An antibody Fv against a viper phospholipase A2

The starting design was an antibody Fv modelled against the basic phospholipase A2 chain HDP-1P of Vipera nikolskii. Its heavy chain (HC) covered a largely hydrophobic surface, and its light chain (LC) met a more polar stretch alongside. All structures and outcomes here were computed, and none was confirmed by experiment.

Target sequence: NLFQFAKMINGKLGAFSVWNYISYGCYCGWGGQGTPKDATDRCCFVHDCCYGRVRGCNPKLAIYAYSFKKGNIVCGKNNGCLRDICECDRVAANCFHQNQNTYNKNYKFLSSSRCRQTSEQC

Starting design: VH: QVQLVQSGAEVKKPGASVKVSCKASGYNSILFISHWVRQAPGQGLEWMGRILFLLGEPKYAPRLQDRVTMTRDTSTSTVYMELSSLRSEDTAVYYCARNVPGKGKLLFVWGQGTTVTVSS VL: DVVMTQSPLSLPVTLGQPASISCKSSQSLQKGQQYVFLNWFQQRPGQSPRRLIYKTSTRSSGVPDRFSGSGSGTDFTLKISRVEAEDVGVYYCMQSDFPPDTFGQGTRLEIK

Predicted complex (target, then binder):
């Protein structure tokens, strides 16, 4: 669920880190449009696409099993859509961490007018 | 049309604690940061700290960190600030404020303020 | 802590004339070309504050276009192109790039 995803982000990147991804670029925080602005925004685009493939669960509410082991996110025993949601979230949190060095504050709370390019397809 | 409603005025003696609440109406997002800011009589604004509502994670001003506690209740969309070991210089109006992201914009809403008077 | 210093502290202005308020930080708030998250708040007499500007130059919703913000590094400015009677109050800058968040001491704008 949303709480679990937020905890993954904070666990990988440090306390308060989820705030940096709530409204970023064209795709982080809301379903978006246009071309992802950078690697971090692309993490969100891919995550949105991943959620769009999930059937049978609400990704924001469904509770899956996961843990941190030696700084790594490990999805636990999950069936069906819960497995898919956990993997979507794990990949996104790792993606944010891997692209942290190119995170650009200029894309926080970006105007939707900056996202008018042709929307990329999943 | 977000309004933040704070608990009523309080009179306290030195050494006591005070807990001020702040609840939103007309909005139920969980994706926001809540700030607490105080203003002593005739003085400017002093930042006390913030809390990330979703996870309940606080960050406090260093001058106050040993006396202030910020918490939240997700079921009621309410944020609390508790200040302990009160002194006369803690007499102030205490404001909550919320930094609420939207698509392409950022809303910043203030509560009406809560007067706390510390006197013997 | 980052100290924010405003000038002037008192600003009498004739109706319809421009006003300018300076806010200087004790250290640079800026890295490279990225925006500084510098806020401006207005507090009218007897009221709670409201935010006018965030990210140095972005007007909050409902704020008239006569208000503008600018600056970088250590130097930031709030301008009012034509002062109106409703603009009376105290104006505060606040930085939120380096915890703890810190306010300037305030600028009292009055109509003379």
């Amino acid at each position: 669920n949303l709480f679990q995803f937020a905890k993954m982000i904070n666990g990988k990147l440090g306390a308060f880190s989820v705030w940096n991804y709530i409204s970023y670029g064209c795709y982080c925080g809301w379903g978006g449009q246009g071309t992802p602005k950078d690697a971090t925004d692309r993490c969100c685009f891919v995550h949105d696409c991943c959620y769009g493939r999930v059937r049978g669960c609400n990704p924001k509410l469904a509770i899956y099993a996961y843990s941190f082991k030696k700084g790594n996110i490990v999805c636990g025993k999950n069936n069906g859509c819960l497995r898919d949601i956990c993997e979507c979230d794990r990949v996104a949190a790792n993606c944010f961490h891997q692209n942290q060095n190119t995170y650009n504050k200029n894309y926080k709370f970006l105007s939707s007018s900056r996202c008018r390019q042709t929307s990329e397809q999943c | 049309q977000v309004q933040l409603v704070q608990s009523g005025a309080e009179v306290k003696k030195p050494g006591a604690s005070v807990k001020v609440s702040c609840k939103a109406s007309g909005y139920n997002s969980i994706l926001f940061i809540s700030h607490w800011v105080r203003q002593a009589p005739g003085q400017g604004l002093e930042w006390m700290g913030r809390i990330l509502f979703l996870l309940g994670e606080p960050k406090y001003a260093p001058r106050l960190q040993d006396r202030v506690t910020m918490t939240r209740d997700t079921s009621t969309s309410t944020v609390y600030m508790e200040l302990s070991s009160l002194r006369s210089e803690d007499t102030a109006v205490y404001y909550c404020a919320r930094n609420v992201p939207g698509k392409g914009k950022l809303l910043f809403v203030w509560g009406q303020g809560t007067t706390v008077t510390v006197s013997s | 802590d980052v100290v924010m210093t405003q000038s002037p502290l008192s600003l009498p202005v004739t109706l319809g004339q421009p006003a300018s308020i300076s806010c200087k930080s004790s250290q640079s708030l800026q890295k490279g070309q990225q925006y500084v998250f510098l806020n401006w708040f207005q507090q009218r007499p007897g009221q709670s504050p409201r935010r006018l500007i965030y990210k140095t130059s972005t007007r909050s919703s409902g704020v008239p276009d006569r208000f503008s913000g600018s600056g970088s590094g250590t130097d930031f400015t709030l301008k009012i192109s034509r002062v109106e009677a409703e603009d009376v109050g105290v104006y505060y800058c606040m930085q939120s790039d380096f915890p703890p968040d810190t306010f300037g001491q305030g600028t009292r704008l009055e109509i003379k």

Numbering is sequential along each chain, and residues without an HC or LC label belong to the target. The first two HC loops rested on Phe3, Ala6, Phe16, Val18, Trp19 and Ile22, while the third also reached Trp30 and Phe109. The LC loops lay along the segment from Asn104 to Phe109. Each round was compared with the best design up to that point, called the parent sequence.

In round 1, the HC P101Y variant had a far worse predicted interface. HC Pro101 had nestled among Trp19, Ile22, Trp30 and Phe109, whereas the tyrosine variant could not be placed reliably on the target. A compact ring probably suited a space too tight for tyrosine.

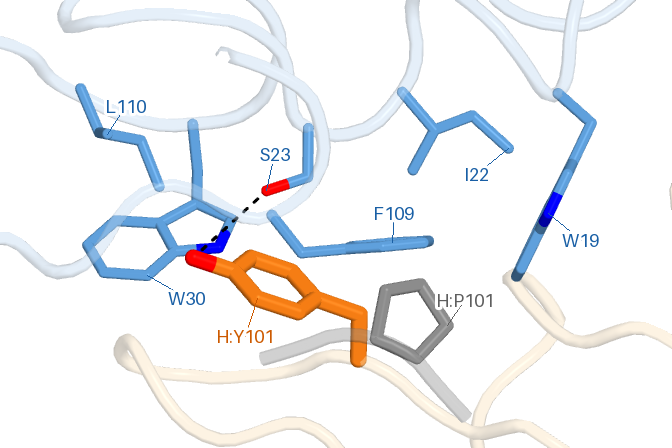
HC P101Y is shown near Trp19, Ile22, Trp30 and Phe109, with the old side chain gray, the new one orange and target residues blue. These views use one predicted model apiece and draw its polar contacts as dashes; the description keeps to bonds found in a majority of the models.

In round 2, HC I51M/L54W with LC Q34N looked like a far worse binder in the prediction. HC Trp54 left Phe3, which the leucine had touched, and spread over Ala6, Val18, Trp19 and Ile22. LC Asn34 lost the glutamine's hydrogen bond to the Lys105 backbone, and HC Met51 made no lasting contact. The bulky indole may have displaced its neighbours, but no edit could be blamed alone.

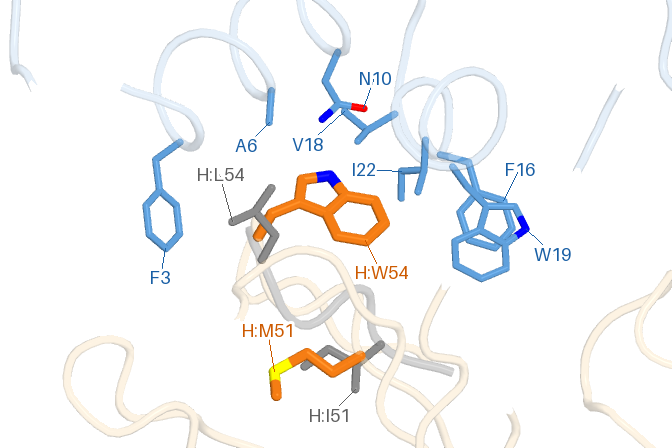
HC I51M/L54W is shown with Phe3, Ala6, Phe16, Val18, Trp19 and Ile22.

Round 3 assessed LC Q34D, which was predicted to bind about as strongly as the parent sequence. The aspartate stayed against Lys105 but formed no salt bridge and gave up the hydrogen bond to its backbone. LC Tyr35 picked up such a bond, perhaps compensating.

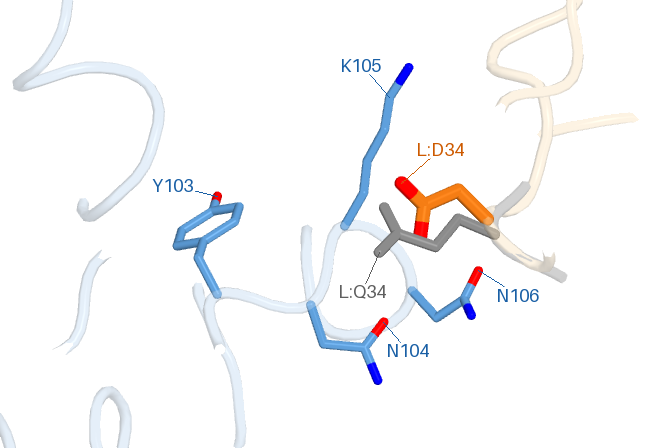
LC Q34D is shown beside Asn104, Lys105 and Asn106.

Introducing LC D97I in round 4 lowered the predicted affinity. LC Asp97, in the third LC loop, had formed a salt bridge with Lys105, and isoleucine found no consistent partner. Loss of the charge pair was the likeliest cause.

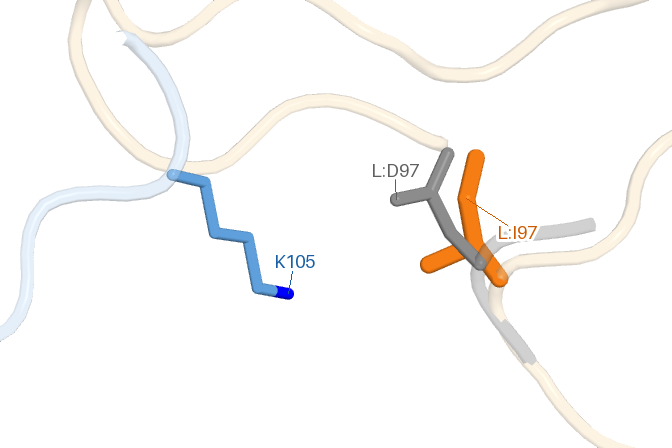
LC D97I is shown with Lys105.

For HC L31Y/I33L/G102V, in round 5, the modelled interface was far worse. HC Leu31 had lain against Ile22, HC Ile33 against Phe16 and Trp19, and HC Gly102 just within reach of Ser23 and Trp30. The variant had no dependable pose, so crowding by the added bulk was only a possible explanation.

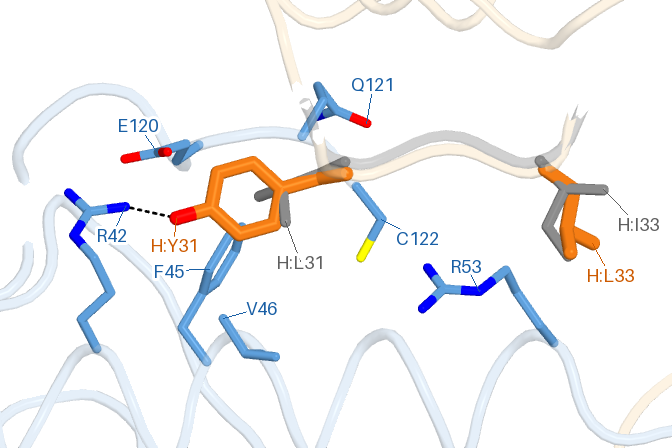
HC L31Y/I33L is shown with the old binder laid onto the new pose, near Arg42, Phe45, Val46 and Arg53.

In round 6, HC L52F looked neither better nor worse in predicted binding. The leucine had touched Phe16 and Val18, while phenylalanine kept Val18 and exchanged Phe16 for Trp19 and Ile22. One hydrophobic contact apparently substituted for another, and the starting design remained the parent sequence.

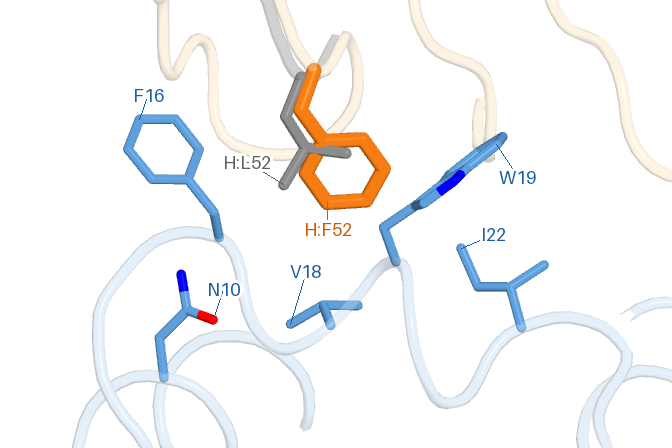
HC L52F is shown among Phe16, Val18, Trp19 and Ile22.

Round 7 tested HC P58T, which was predicted to bind more strongly and became the parent sequence. Proline and threonine alike only grazed Phe16, and some packing elsewhere was lost, so the contacts did not explain the gain. Removing proline's backbone constraint may have let the second HC loop settle differently.

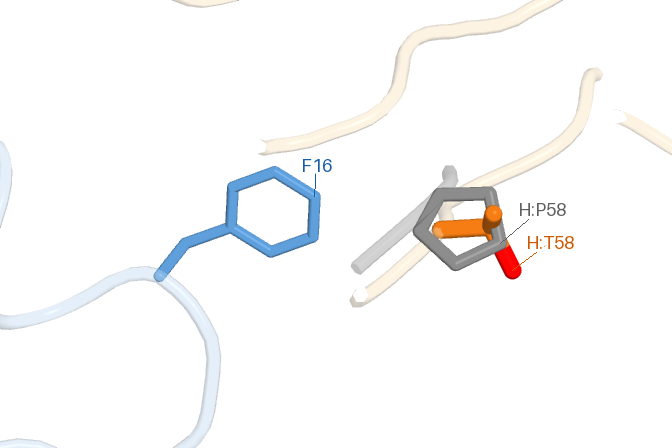
HC P58T is shown beside Phe16.

Introducing HC L54M/G104V with LC Q34M in round 8 left the predicted affinity about level. HC Met54 reached Leu2 and Ala6 as well as Phe3. However, HC Val104 lost the glycine's faint contacts, and LC Met34 lacked the glutamine's hydrogen bonds to the backbone of Tyr103 and Lys105. Gains and losses may have cancelled, and the edits were not kept.

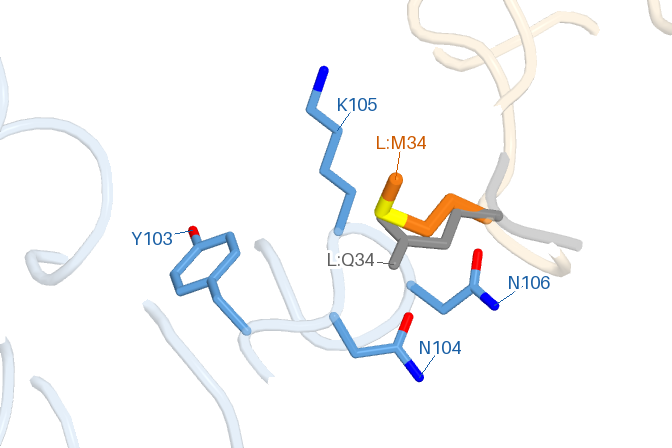
LC Q34M is shown with Tyr103, Asn104 and Lys105.

In round 9, the HC L54I variant had a better predicted interface and was carried forward. Where leucine had touched only Phe3, isoleucine also met Leu2 and Ala6, and HC Ile30 came to rest on Phe3. Fuller hydrophobic coverage of the target's first helix probably helped. Methionine had reached the same residues, but its companion edits could have masked any benefit.

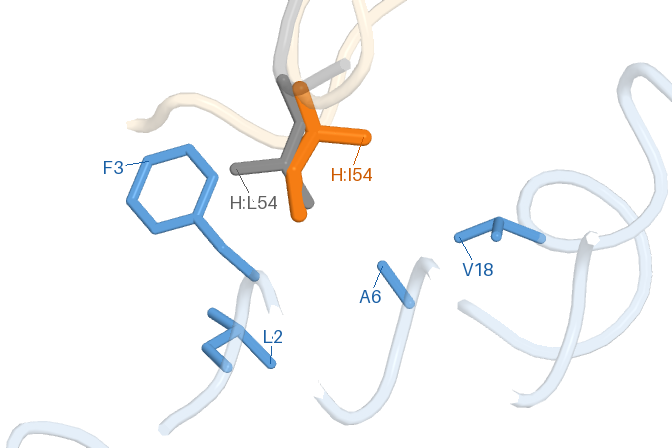
HC L54I is shown with Leu2, Phe3 and Ala6.

In round 10, LC F37Q looked equivalent to the parent sequence in predicted binding and was not retained. LC Phe37 had leaned on Phe109, whereas glutamine held no stable contact. That aromatic pairing seemed to contribute little.

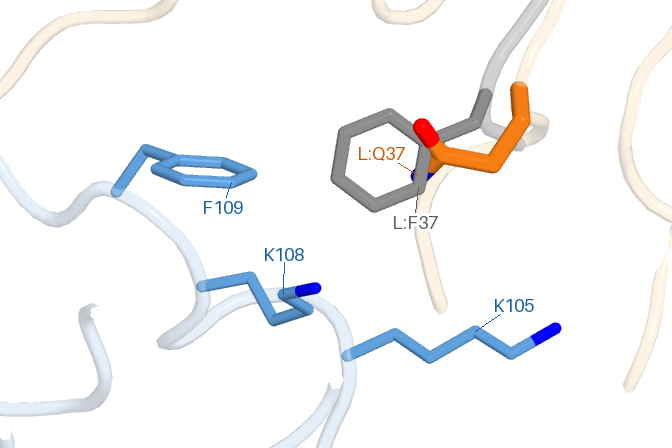
LC F37Q is shown near Lys105, Lys108 and Phe109.

Round 11 assessed HC K103V/G104M with LC Q34S, and the variant was predicted to bind far less strongly. HC Val103 lost the lysine's packing against Trp30, while HC Met104 extended onto Leu110, Ser111 and Ser112. LC Ser34 touched Lys105 without the former backbone hydrogen bond. Replacing a flexible glycine may have strained the third HC loop, although the edits were not separated.

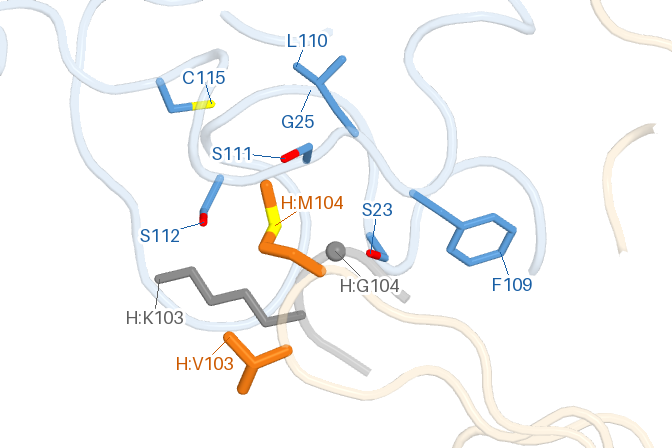
HC K103V/G104M is shown with Phe109, Leu110, Ser111 and Ser112.

Introducing HC R50F/K59V with LC Q34S in round 12 kept the expected affinity about the same, and the parent sequence stood. Both new HC side chains lay against Phe16, as arginine and lysine had, suggesting that this ring needed nonpolar contact more than charge. LC Ser34 lost Asn104 but this time preserved the hydrogen bond to the Lys105 backbone.

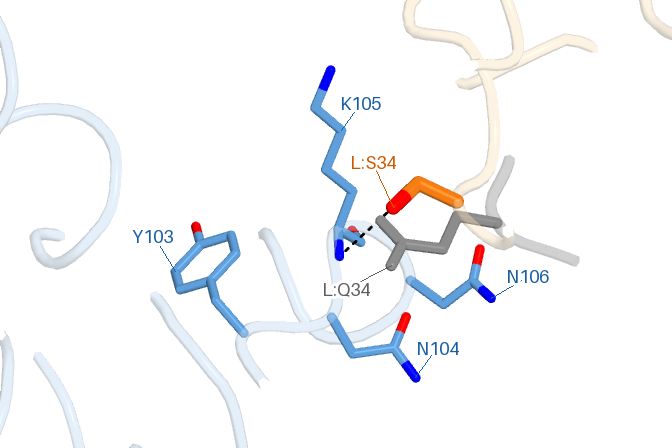
LC Q34S is shown beside Asn104, Lys105 and Asn106.

For HC F32Y/I33L with LC Y35V, in round 13, the computed interface was better, and all three edits entered the parent sequence. LC Tyr35 had packed against Asn106 and bonded to it through its own backbone. Valine shifted the packing to Lys105 and made backbone hydrogen bonds to both residues. Like their predecessors, HC Tyr32 brushed Trp19 and HC Leu33 rested on it. The LC change was the most visible, but the gain could be credited only to the set.

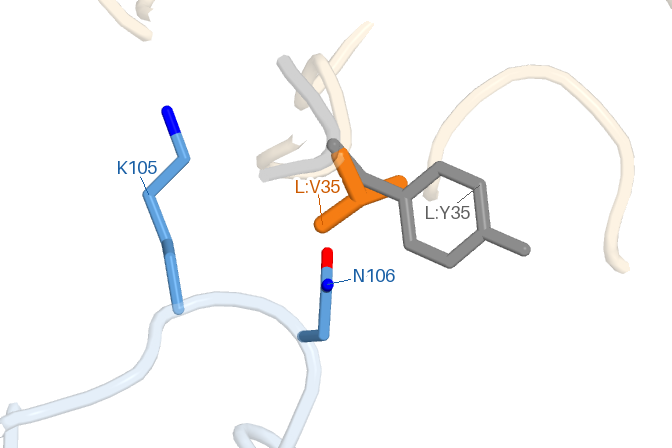
LC Y35V is shown with Lys105 and Asn106.

In round 14, HC L31F looked like neither a better nor a worse binder in the prediction and was set aside. Phenylalanine met Leu2 and Ile22 just as leucine had, while neighbouring HC Ile30 lost Leu2 and Phe3. The larger ring appeared to offer no net advantage.

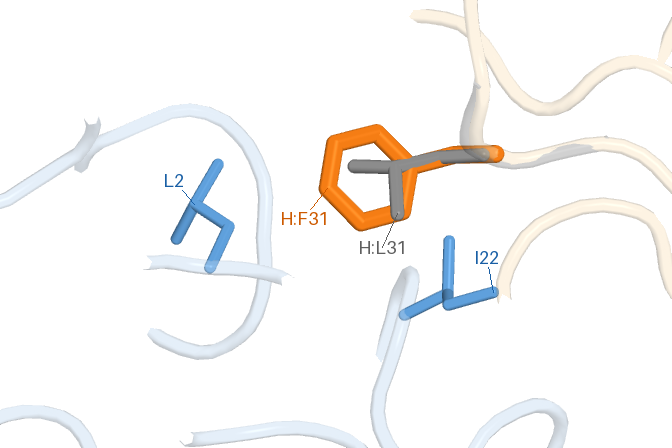
HC L31F is shown with Leu2 and Ile22.

The best design of the series was that of round 13, carrying HC F32Y/I33L/L54I/P58T and LC Y35V. Its interface was modelled with confidence, and its predicted binding was far better than that of the starting design.

Final design: VH: QVQLVQSGAEVKKPGASVKVSCKASGYNSILYLSHWVRQAPGQGLEWMGRILFILGETKYAPRLQDRVTMTRDTSTSTVYMELSSLRSEDTAVYYCARNVPGKGKLLFVWGQGTTVTVSS VL: DVVMTQSPLSLPVTLGQPASISCKSSQSLQKGQQVVFLNWFQQRPGQSPRRLIYKTSTRSSGVPDRFSGSGSGTDFTLKISRVEAEDVGVYYCMQSDFPPDTFGQGTRLEIK

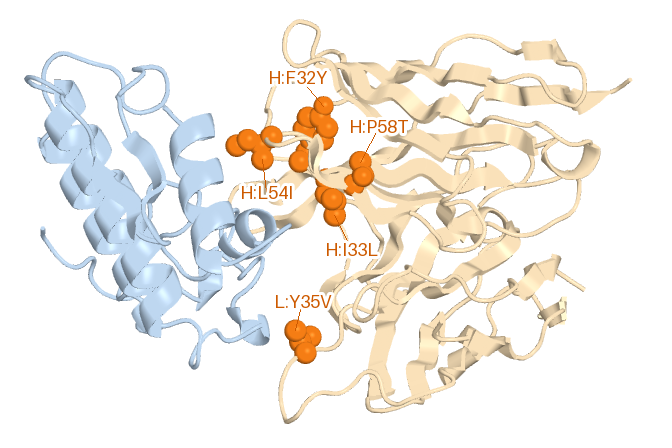
The whole final complex is shown with the target pale blue, the binder pale orange and side chains that differ from the start as orange spheres.

For this target, the predictions favored moderately sized hydrophobic side chains at HC positions 30, 31, 33, 52, 54 and 55, covering the first helix and the patch around Phe16, Trp19 and Ile22. Isoleucine at HC 54 and threonine at HC 58 each helped as single edits, whereas phenylalanine at HC 31 or 52 added nothing. On the polar side, they favored an aspartate at LC 97 opposite Lys105 and backbone hydrogen bonds between the first LC loop and Lys105 and Asn106, with some freedom of side chain at LC 34 and 37. They argued against removing that aspartate or replacing HC Pro101 with tyrosine. Less certainly, because the evidence came from combined edits, they also disfavored tryptophan at HC 54 and extensive changes to HC positions 102 to 104.